The target was bacterial methionine synthase.

Target sequence: MPSEDQRAELIARVANLEENIVLDLVKRRLADGADPLKIIEECQEGMRQVGLRYEQGEYYLAGLIMAGEIFREVTEIVQPLLEHRIKQQSSGRVLLGTVQGDIHDMGKNMLAMLLSCYGFTVSDLGVDVAPSEFAKQAIAVKPDIVGLSALLMSAHETIRETVTVLRAEANRTGTKFSIIIGGGQIDDQVRANTGADYYGADAMTGVRLCQRLMMERK

Starting minibinder sequence: MTAEEEKQIRQMQYLAMYYRNRIESLENHYIAKKESGKATEEHLQDIKEGIEERKEFLQFPLNYLANH

Backbone model:
């Protein structure tokens, strides 16, 4: 078992975005026989703290991007050593995309990065995504939550169409997921008119909604 | 160079890379939509404006890096 000091240090270095120190610590501890799964678990806790610091206004977009890169680099070092071991428990699976006709992605990308910080597995379809592609990927990925992003008011009908296609495919295949929508022009009336289950006003609200939905399934 | 200054430089490097990747992705999307023949002129113009907006965002980290 790693010492309490070693665990606390790795978590703190990740949370402080100390890239070179994190990578050196991971390599040294692995060379000393540390369990690769414990290394990943500690780095994930550091990522969670980055997410909290972003929510508190201490970190900004660049901080989330850097944290994601540090975690990717750590995973690259430790992945070969895992040998089919059970990964740390996932918070849930989320499929995201911006609806057809809309290319706005900043809020969606922020949500994806924050969800990853909090341990969710995110499949991001990008922008301008057709309703049929959402449905196809929902069947393939089997997410717990499907998130539809749109900024343009003209996209609200496209949201409704996408929700309709998702519901039809979910019913036909017996697949179950919650549908959330988000974006700058979205409120409960838009949610109701489109048939979505929930809406999130911004990325942080969206993260809390996803966390709450997964807690209700446990 | 201090550890804090090094971290800020790395953050700006990653931010610049993020915007460059978004620009490249939208440029590829524009080409695909234009070649499909199915996109409206309005939609093609929206993609162009998205590209220009990201180019403006990219200037911030690039200016930072040029001065450090």
């Amino acid at each position: 078992m790693p010492s309490e000091d070693q665990r606390a240090e790795l978590i703190a270095r990740v949370a402080n975005l100390e890239e070179n120190i994190v990578l050196d610590l991971v390599k040294r501890r692995l060379a000393d026989g540390a369990d690769p799964l414990k290394i990943i678990e500690e780095c994930q806790e550091g990522m969670r703290q980055v997410g909290l610091r972003y929510e508190q206004g201490e970190y900004y977009l660049a901080g989330l991007i850097m944290a994601g890169e540090i975690f990717r680099e750590v995973t690259e070092i430790v992945q070969p050593l895992l040998e089919h071991r059970i990964k740390q428990q996932s918070s849930g699976r989320v499929l995201l995309g911006t609806v057809q006709g809309d290319i706005h992605d900043m809020g969606k990308n922020m949500l994806a990065m924050l969800l990853s910080c909090y341990g969710f597995t995110v499949s991001d379809l990008g922008v301008d995504v057709a309703p049929s592609e959402f449905a196809k990927q929902a069947i393939a990925v089997k997410p717990d939550i499907v998130g539809l992003s749109a900024l343009l008011m003209s996209a609200h009908e496209t949201i409704r169409e996408t929700v309709t296609v998702l519901r039809a495919e979910a019913n036909r295949t017996g697949t179950k997921f919650s549908i959330i929508i988000g974006g700058g022009q979205i409120d409960d009336q838009v949610r109701a008119n489109t048939g979505a289950d929930y809406y999130g006003a911004d990325a942080m609200t969206g993260v809390r909604l996803c966390q709450r939905l997964m807690m209700e399934r446990k | 160079m201090t550890a804090e200054e090094e971290k800020q430089i790395r953050q700006m490097q990653y931010l610049a890379m993020y915007y460059r990747n978004r620009i490249e992705s939208l440029e590829n999307h524009y080409i695909a939509k234009k070649e499909s023949g199915k996109a409206t002129e309005e939609h093609l113009q929206d993609i162009k404006e998205g590209i220009e907006e990201r180019k403006e965002f990219l200037q911030f980290p690039l200016n930072y890096l040029a001065n450090h």

All structures and outcomes below were computed predictions, and none was measured in a laboratory.

## Trial 1: Ile47Phe

Ile47Phe enlarged a residue on the binder's second helix that only grazed target Ile103. The prediction was essentially unchanged, and the edit was dropped. Phe47 lay against target Ile103 and Asp128, but binder His43 lost its hydrogen bond to Asp128, which may have offset the added contact.

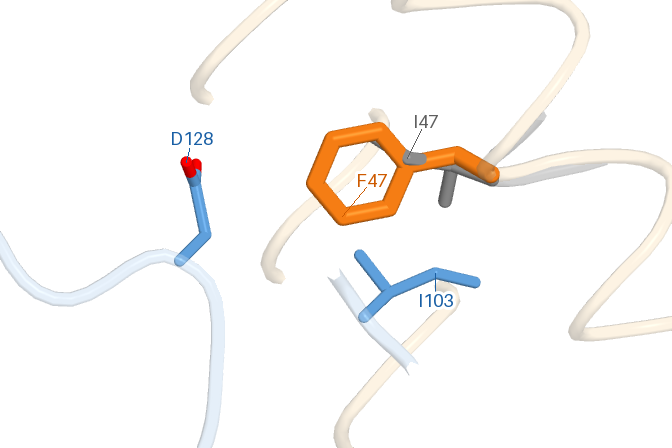
Ile47Phe is shown near target Ile103 and Asp128, with the old side chain gray, the new one orange and target residues blue. In every panel, a dashed line is a polar contact in that particular model; a bond that most other predictions lack is treated as absent in the text.

## Trial 2: Arg22Tyr and Arg54His

Arg22Tyr and Arg54His replaced arginines on the binder's first and second helices, both salt-bridged to target Asp105. The pair gave a predicted loss and was not kept. Tyr22 hydrogen-bonded to the backbone of target Ile103 and rested against Asp105, which His54 scarcely reached. These contacts probably did not make up for the positive charge removed from around the aspartate.

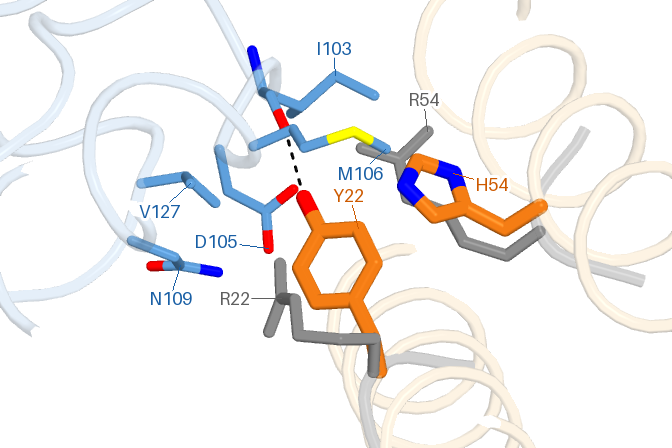
Arg22Tyr and Arg54His are shown with target Ile103, Asp105 and Met106.

## Trial 3: Lys7Arg, Arg10Tyr and Tyr18Lys

Lys7Arg, Arg10Tyr and Tyr18Lys all altered the binder's first helix. Lys7 had hydrogen-bonded to the backbone of target Asn16 and touched Leu17 and Met66. Arg10 had formed a salt bridge with target Glu19 and touched Met66, while Tyr18 had lain against target Ile65 and Met113 and hydrogen-bonded to Asn109.

A large predicted loss ruled out the combination. The binder could not be placed reliably, so no new contacts were available to explain it.

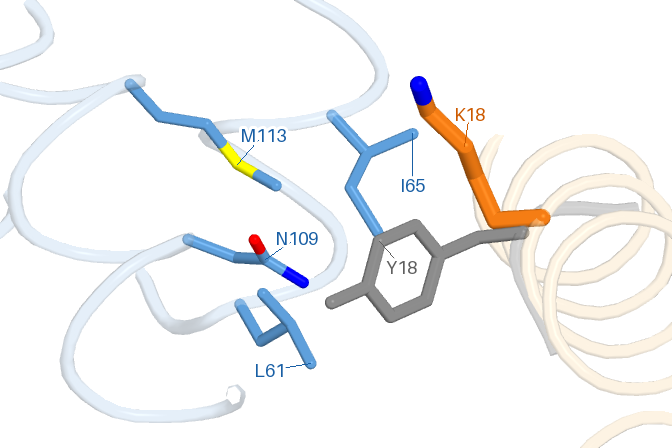
Tyr18Lys is overlaid on the earlier pose, near target Ile65, Asn109 and Met113.

## Trial 4: Tyr14Asn

Tyr14Asn shortened a first-helix residue that had hydrogen-bonded to target Glu19 and lain across Glu19, Met66 and Glu69. This edit alone caused a large predicted loss and was discarded. Again, no dependable placement emerged. A small polar side chain probably could not cover target Met66 as the ring had.

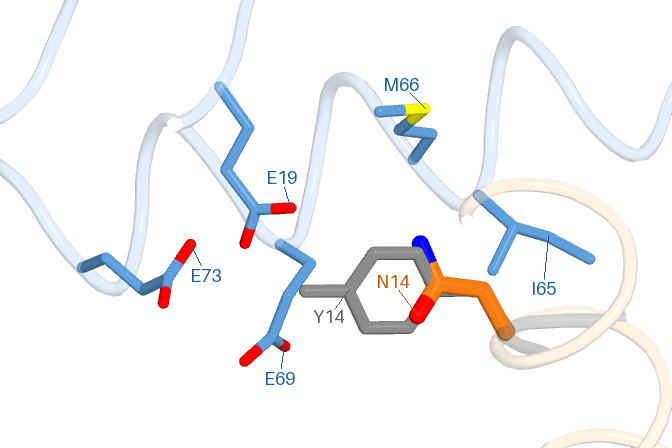
Tyr14Asn is overlaid on the earlier pose, near target Glu19, Met66 and Glu69.

## Trial 5: His43Phe

His43Phe changed a second-helix residue that had touched target Gly101 and hydrogen-bonded to Asp128. The result was a predicted gain, and the variant became the best design so far. Phe43 gave up the hydrogen bond but settled against target Gly101, Ile103 and Asp128. Nonpolar coverage of these loop residues appeared to be worth more than the polar contact.

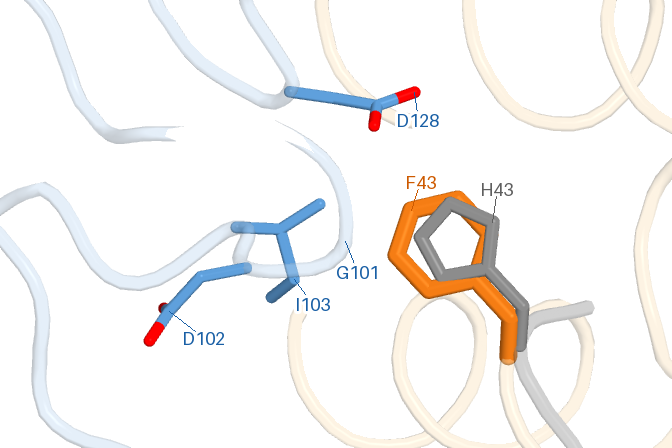
His43Phe is shown with target Gly101, Ile103 and Asp128.

## Trial 6: Tyr18Met and Phe43Thr

Tyr18Met removed the binder ring that touched target Ile65 and hydrogen-bonded to Asn109, and Phe43Thr removed the one over target Gly101, Ile103 and Asp128. Together they produced a predicted loss, so both rings stayed. The binder sat differently, with Met18 against target Glu19, Met66, Glu69 and Ile70, and Thr43 making no stable contact. One or both rings may have held the earlier orientation.

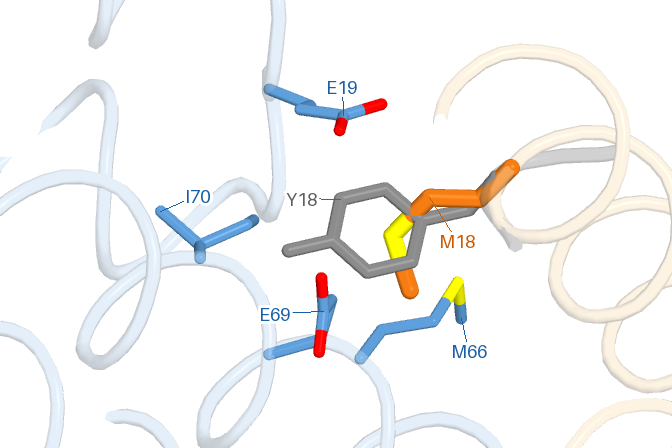
Tyr18Met is shown near target Glu19, Met66, Glu69 and Ile70, with the old binder overlaid on the new pose.

## Trial 7: Gln11Met

Gln11Met made a first-helix residue lying against target Met66 nonpolar. Neither a gain nor a loss was predicted, and glutamine was retained. Met11 touched the same target methionine and found no new partner, which may explain the level result.

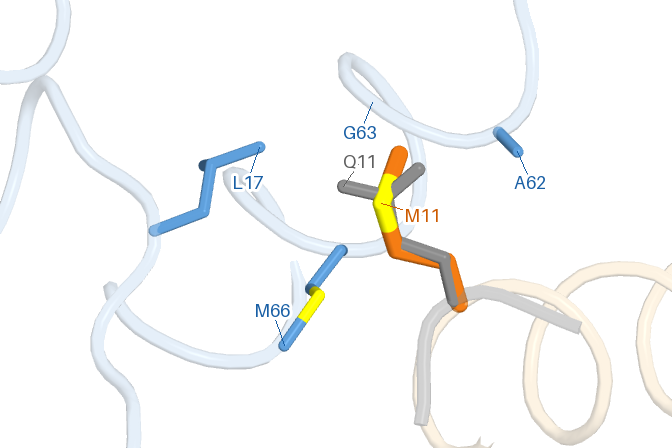
Gln11Met is shown with target Leu17, Ala62 and Met66.

## Trial 8: Phe60Tyr

Phe60Tyr added a hydroxyl to a second-helix residue with no consistent target contact. The prediction stayed level, and the edit was set aside. Tyr60 did not engage the target either, so its hydroxyl presumably had nothing to contribute.

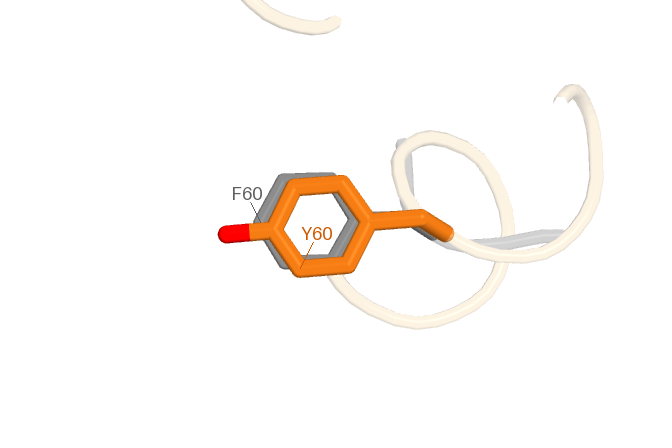
Phe60Tyr is shown with no target residue close enough to draw.

## Trial 9: Gln11Met and Tyr14Leu

Gln11Met was next paired with Tyr14Leu, a helical turn away. Both original residues had touched target Met66, and Tyr14 had also met target Glu69 and hydrogen-bonded to Glu19. A predicted gain followed, and both edits joined Phe43 in the best design so far.

Met11 now reached target Ala62 as well as Met66, Leu14 covered target Met66 and Glu69, and binder Arg10 gained a salt bridge to Glu69. Leucine may have preserved the nonpolar cover that asparagine could not supply while leaving room for Arg10. Because Gln11Met alone had been neutral, the gain seemed to require Leu14, either by itself or with Met11.

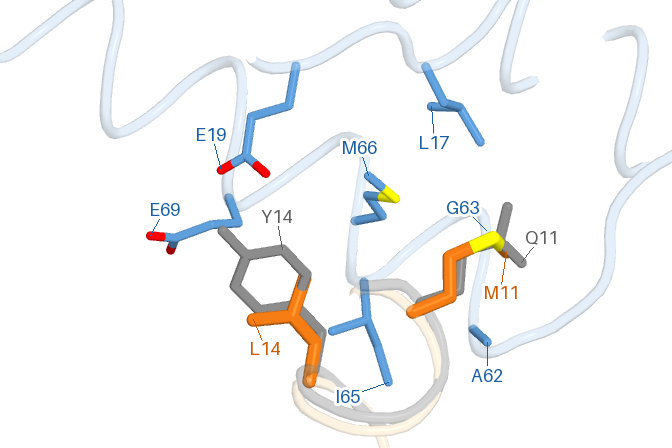
Gln11Met and Tyr14Leu are shown with target Glu19, Ala62, Met66 and Glu69.

## Trial 10: Lys7Tyr, Leu14Lys and Phe57Leu

Lys7Tyr replaced the residue that hydrogen-bonded to target Asn16 and touched Leu17 and Met66. Leu14Lys put a charge over target Met66 and Glu69, and Phe57Leu shrank the second helix's contact with target Met106. The predicted loss was large, and none was kept.

Tyr7 retained only target Leu17, and Leu57 hardly reached target Met106. Lys14 kept the leucine's contacts and formed a salt bridge with target Glu19, but binder Arg10 lost its bridge to Glu69. The new ion pair apparently could not compensate, although no single edit could be blamed.

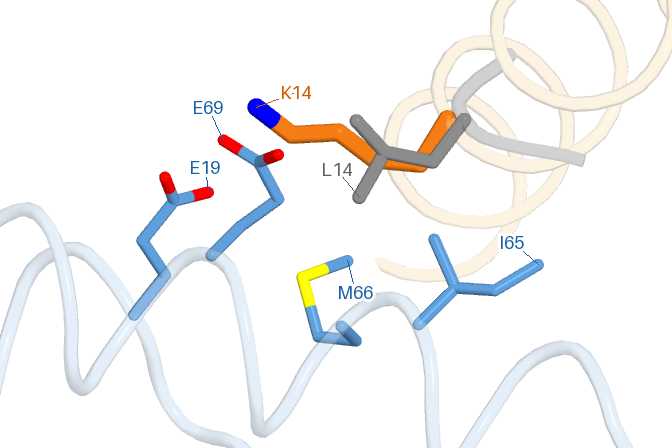
Leu14Lys is shown with target Glu19, Met66 and Glu69.

## Trial 11: Arg10Met and Lys33Arg

Arg10Met and Lys33Arg changed opposite ends of the first helix. Arg10 had been salt-bridged to target Glu19 and Glu69 while touching Met66, and Lys33 had paired with target Asp128. The variant was rejected with a large predicted loss.

Met10 kept only the Met66 contact, Arg33 preserved the Asp128 bridge, and binder Phe57 lost contact with target Met106. Removing the charge beside the glutamates was the likelier cause, though it was not tested alone.

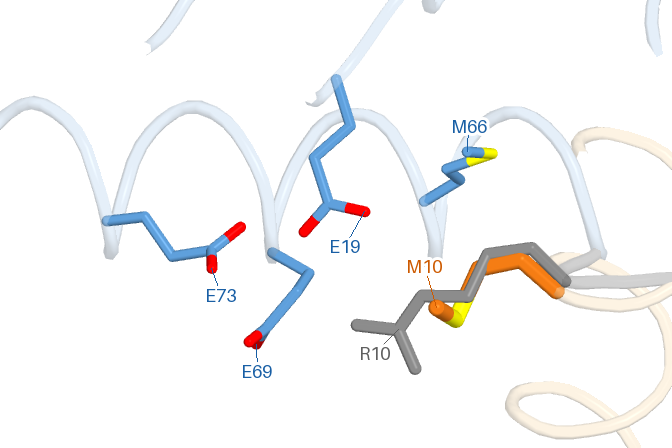
Arg10Met is shown with target Glu19, Met66 and Glu69.

## Trial 12: Met11Glu

Met11Glu placed an acid where the binder's methionine had rested on target Ala62 and Met66. It brought a predicted loss, so Met11 stayed. Glu11 touched only Met66. Since the similarly sized glutamine had been tolerated earlier, the likely problem was negative charge on a nonpolar patch flanked by target glutamates.

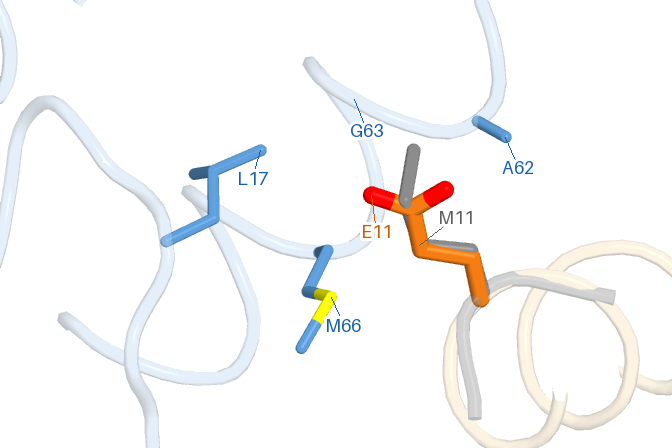
Met11Glu is shown with target Leu17, Ala62 and Met66.

## Trial 13: Leu15Lys, Ile47Leu and Arg54Tyr

Leu15Lys changed a first-helix residue seated on target Leu61 and Ala62. On the second helix, Ile47Leu altered the faint contact with target Ile103, and Arg54Tyr replaced a salt-bridge partner of target Asp105. A loss was predicted, and the set was dropped.

Lys15 only brushed target Leu61, Ala62 and Ile65. Leu47 made firmer contact with target Ile103, while Tyr54 hydrogen-bonded to target Asp105 and lay against it and Met106. The contacts pointed to lysine on a nonpolar surface as the probable liability.

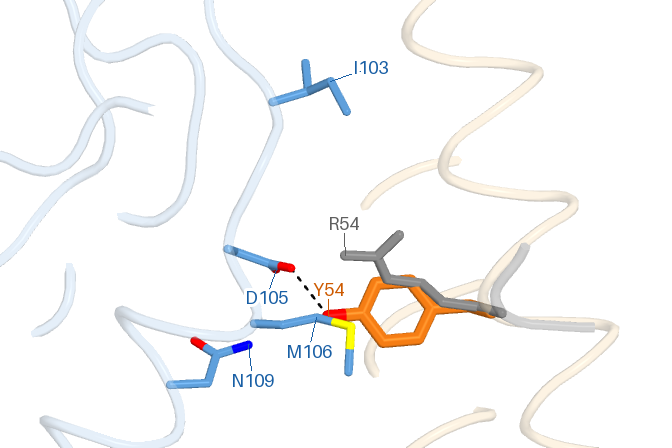
Arg54Tyr is shown with target Ile103, Asp105 and Met106.

## Trial 14: Lys7Tyr and Lys33Ala

Lys7Tyr and Lys33Ala replaced the binder lysines that had hydrogen-bonded to the backbone of target Asn16 and paired with target Asp128, respectively. The outcome was a large predicted loss, and both lysines were retained. Tyr7 still touched target Leu17 and Met66 but lacked the hydrogen bond, and Ala33 made no lasting contact. Either polar anchor, or both, may have been important for holding the first helix.

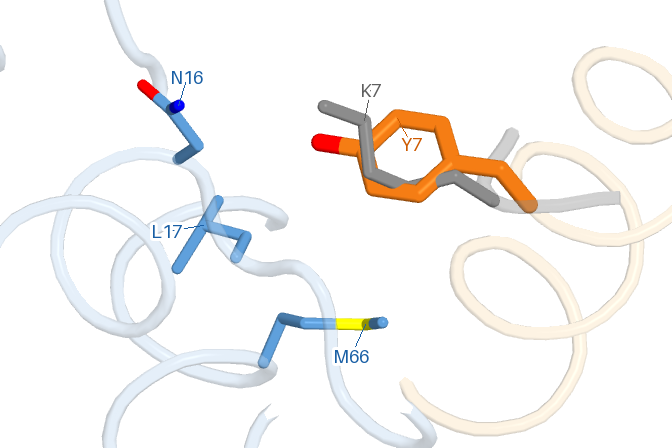
Lys7Tyr is shown with target Asn16, Leu17 and Met66.

## Trial 15: Met17Gln, His29Leu and Arg54Tyr

Met17Gln and His29Leu on the first helix were combined with Arg54Tyr. Met17 had made no regular target contact, His29 had touched and hydrogen-bonded to target Asp128, and Arg54 had been salt-bridged to target Asp105. This set yielded a predicted gain, and all three edits entered the best design so far.

Gln17 remained unengaged, and Leu29 only skimmed target Ile103, Val127 and Asp128. Tyr54 again hydrogen-bonded to target Asp105 and lay against it and Met106, while binder Tyr19 gained contact with target Leu61. Tyrosine may have suited position 54 by combining a polar bond with nonpolar cover, which histidine had not done. It had also appeared in a losing set, however, and its own share remained unresolved.

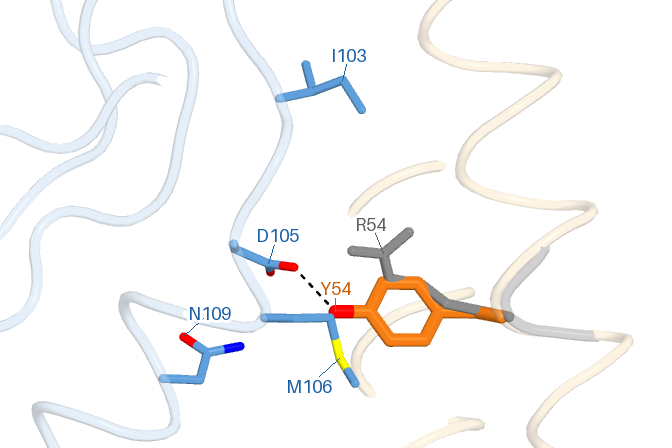
Arg54Tyr is shown beside target Asp105, Met106 and Asn109.

## Trial 16: Arg22Lys, Lys38Phe and Phe60Tyr

Arg22Lys shortened a binder residue salt-bridged to target Asp105. Lys38Phe, in the binder's loop, and Phe60Tyr changed residues without stable target contacts. No clear change was predicted, and the edits were not adopted. Lys22 only lightly met target Asp105 and Asn109, and Phe38 and Tyr60 stayed unengaged. The contacts did not explain why losing the bridge was tolerated.

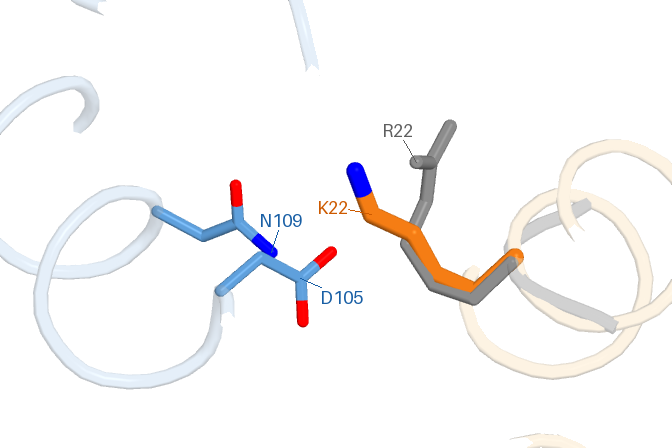
Arg22Lys is shown with target Asp105 and Asn109.

## The best design and what the predictions favored

The best design overall came from trial 15 and carried Gln11Met, Tyr14Leu, Met17Gln, His29Leu, His43Phe and Arg54Tyr. It showed a large predicted gain over the start, with a confidently modelled interface.

Final sequence: MTAEEEKQIRMMQLLAQYYRNRIESLENLYIAKKESGKATEEFLQDIKEGIEEYKEFLQFPLNYLANH

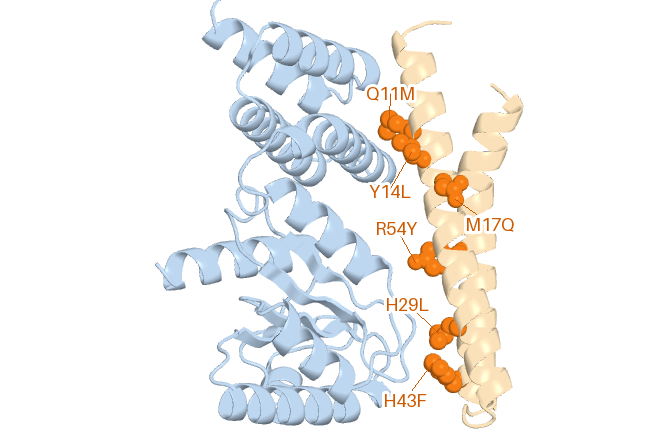
The final complex is shown with the target pale blue, the binder pale orange and the side chains that differ from the start as orange spheres.

The predictions favored nonpolar binder residues, Met11, Leu14 and Leu15, over target Leu61, Ala62 and Met66. Binder Tyr18 extended this cover to target Ile65 and Met113 while hydrogen-bonding to Asn109, and binder Tyr19 met target Leu61. Against the target's loops, the favored design used rings: Phe43 at target Gly101, Ile103 and Asp128, Tyr54 at target Asp105 and Met106, and Phe57 at Met106.

Positive binder side chains surrounded these patches, with Lys7 at the target's Asn16 backbone, Arg10 at Glu19 and Glu69, Lys33 at Asp128 and the apparently more replaceable Arg22 at Asp105.

The clearest things to avoid were an acid at binder position 11 and a small polar residue at 14. On the weaker evidence of combined edits, the predictions also disfavored lysine at 14, 15 or 18, removal of the rings at 18, 43 or 57, and loss of positive charge at 7, 10 or 33, or at 22 and 54 together.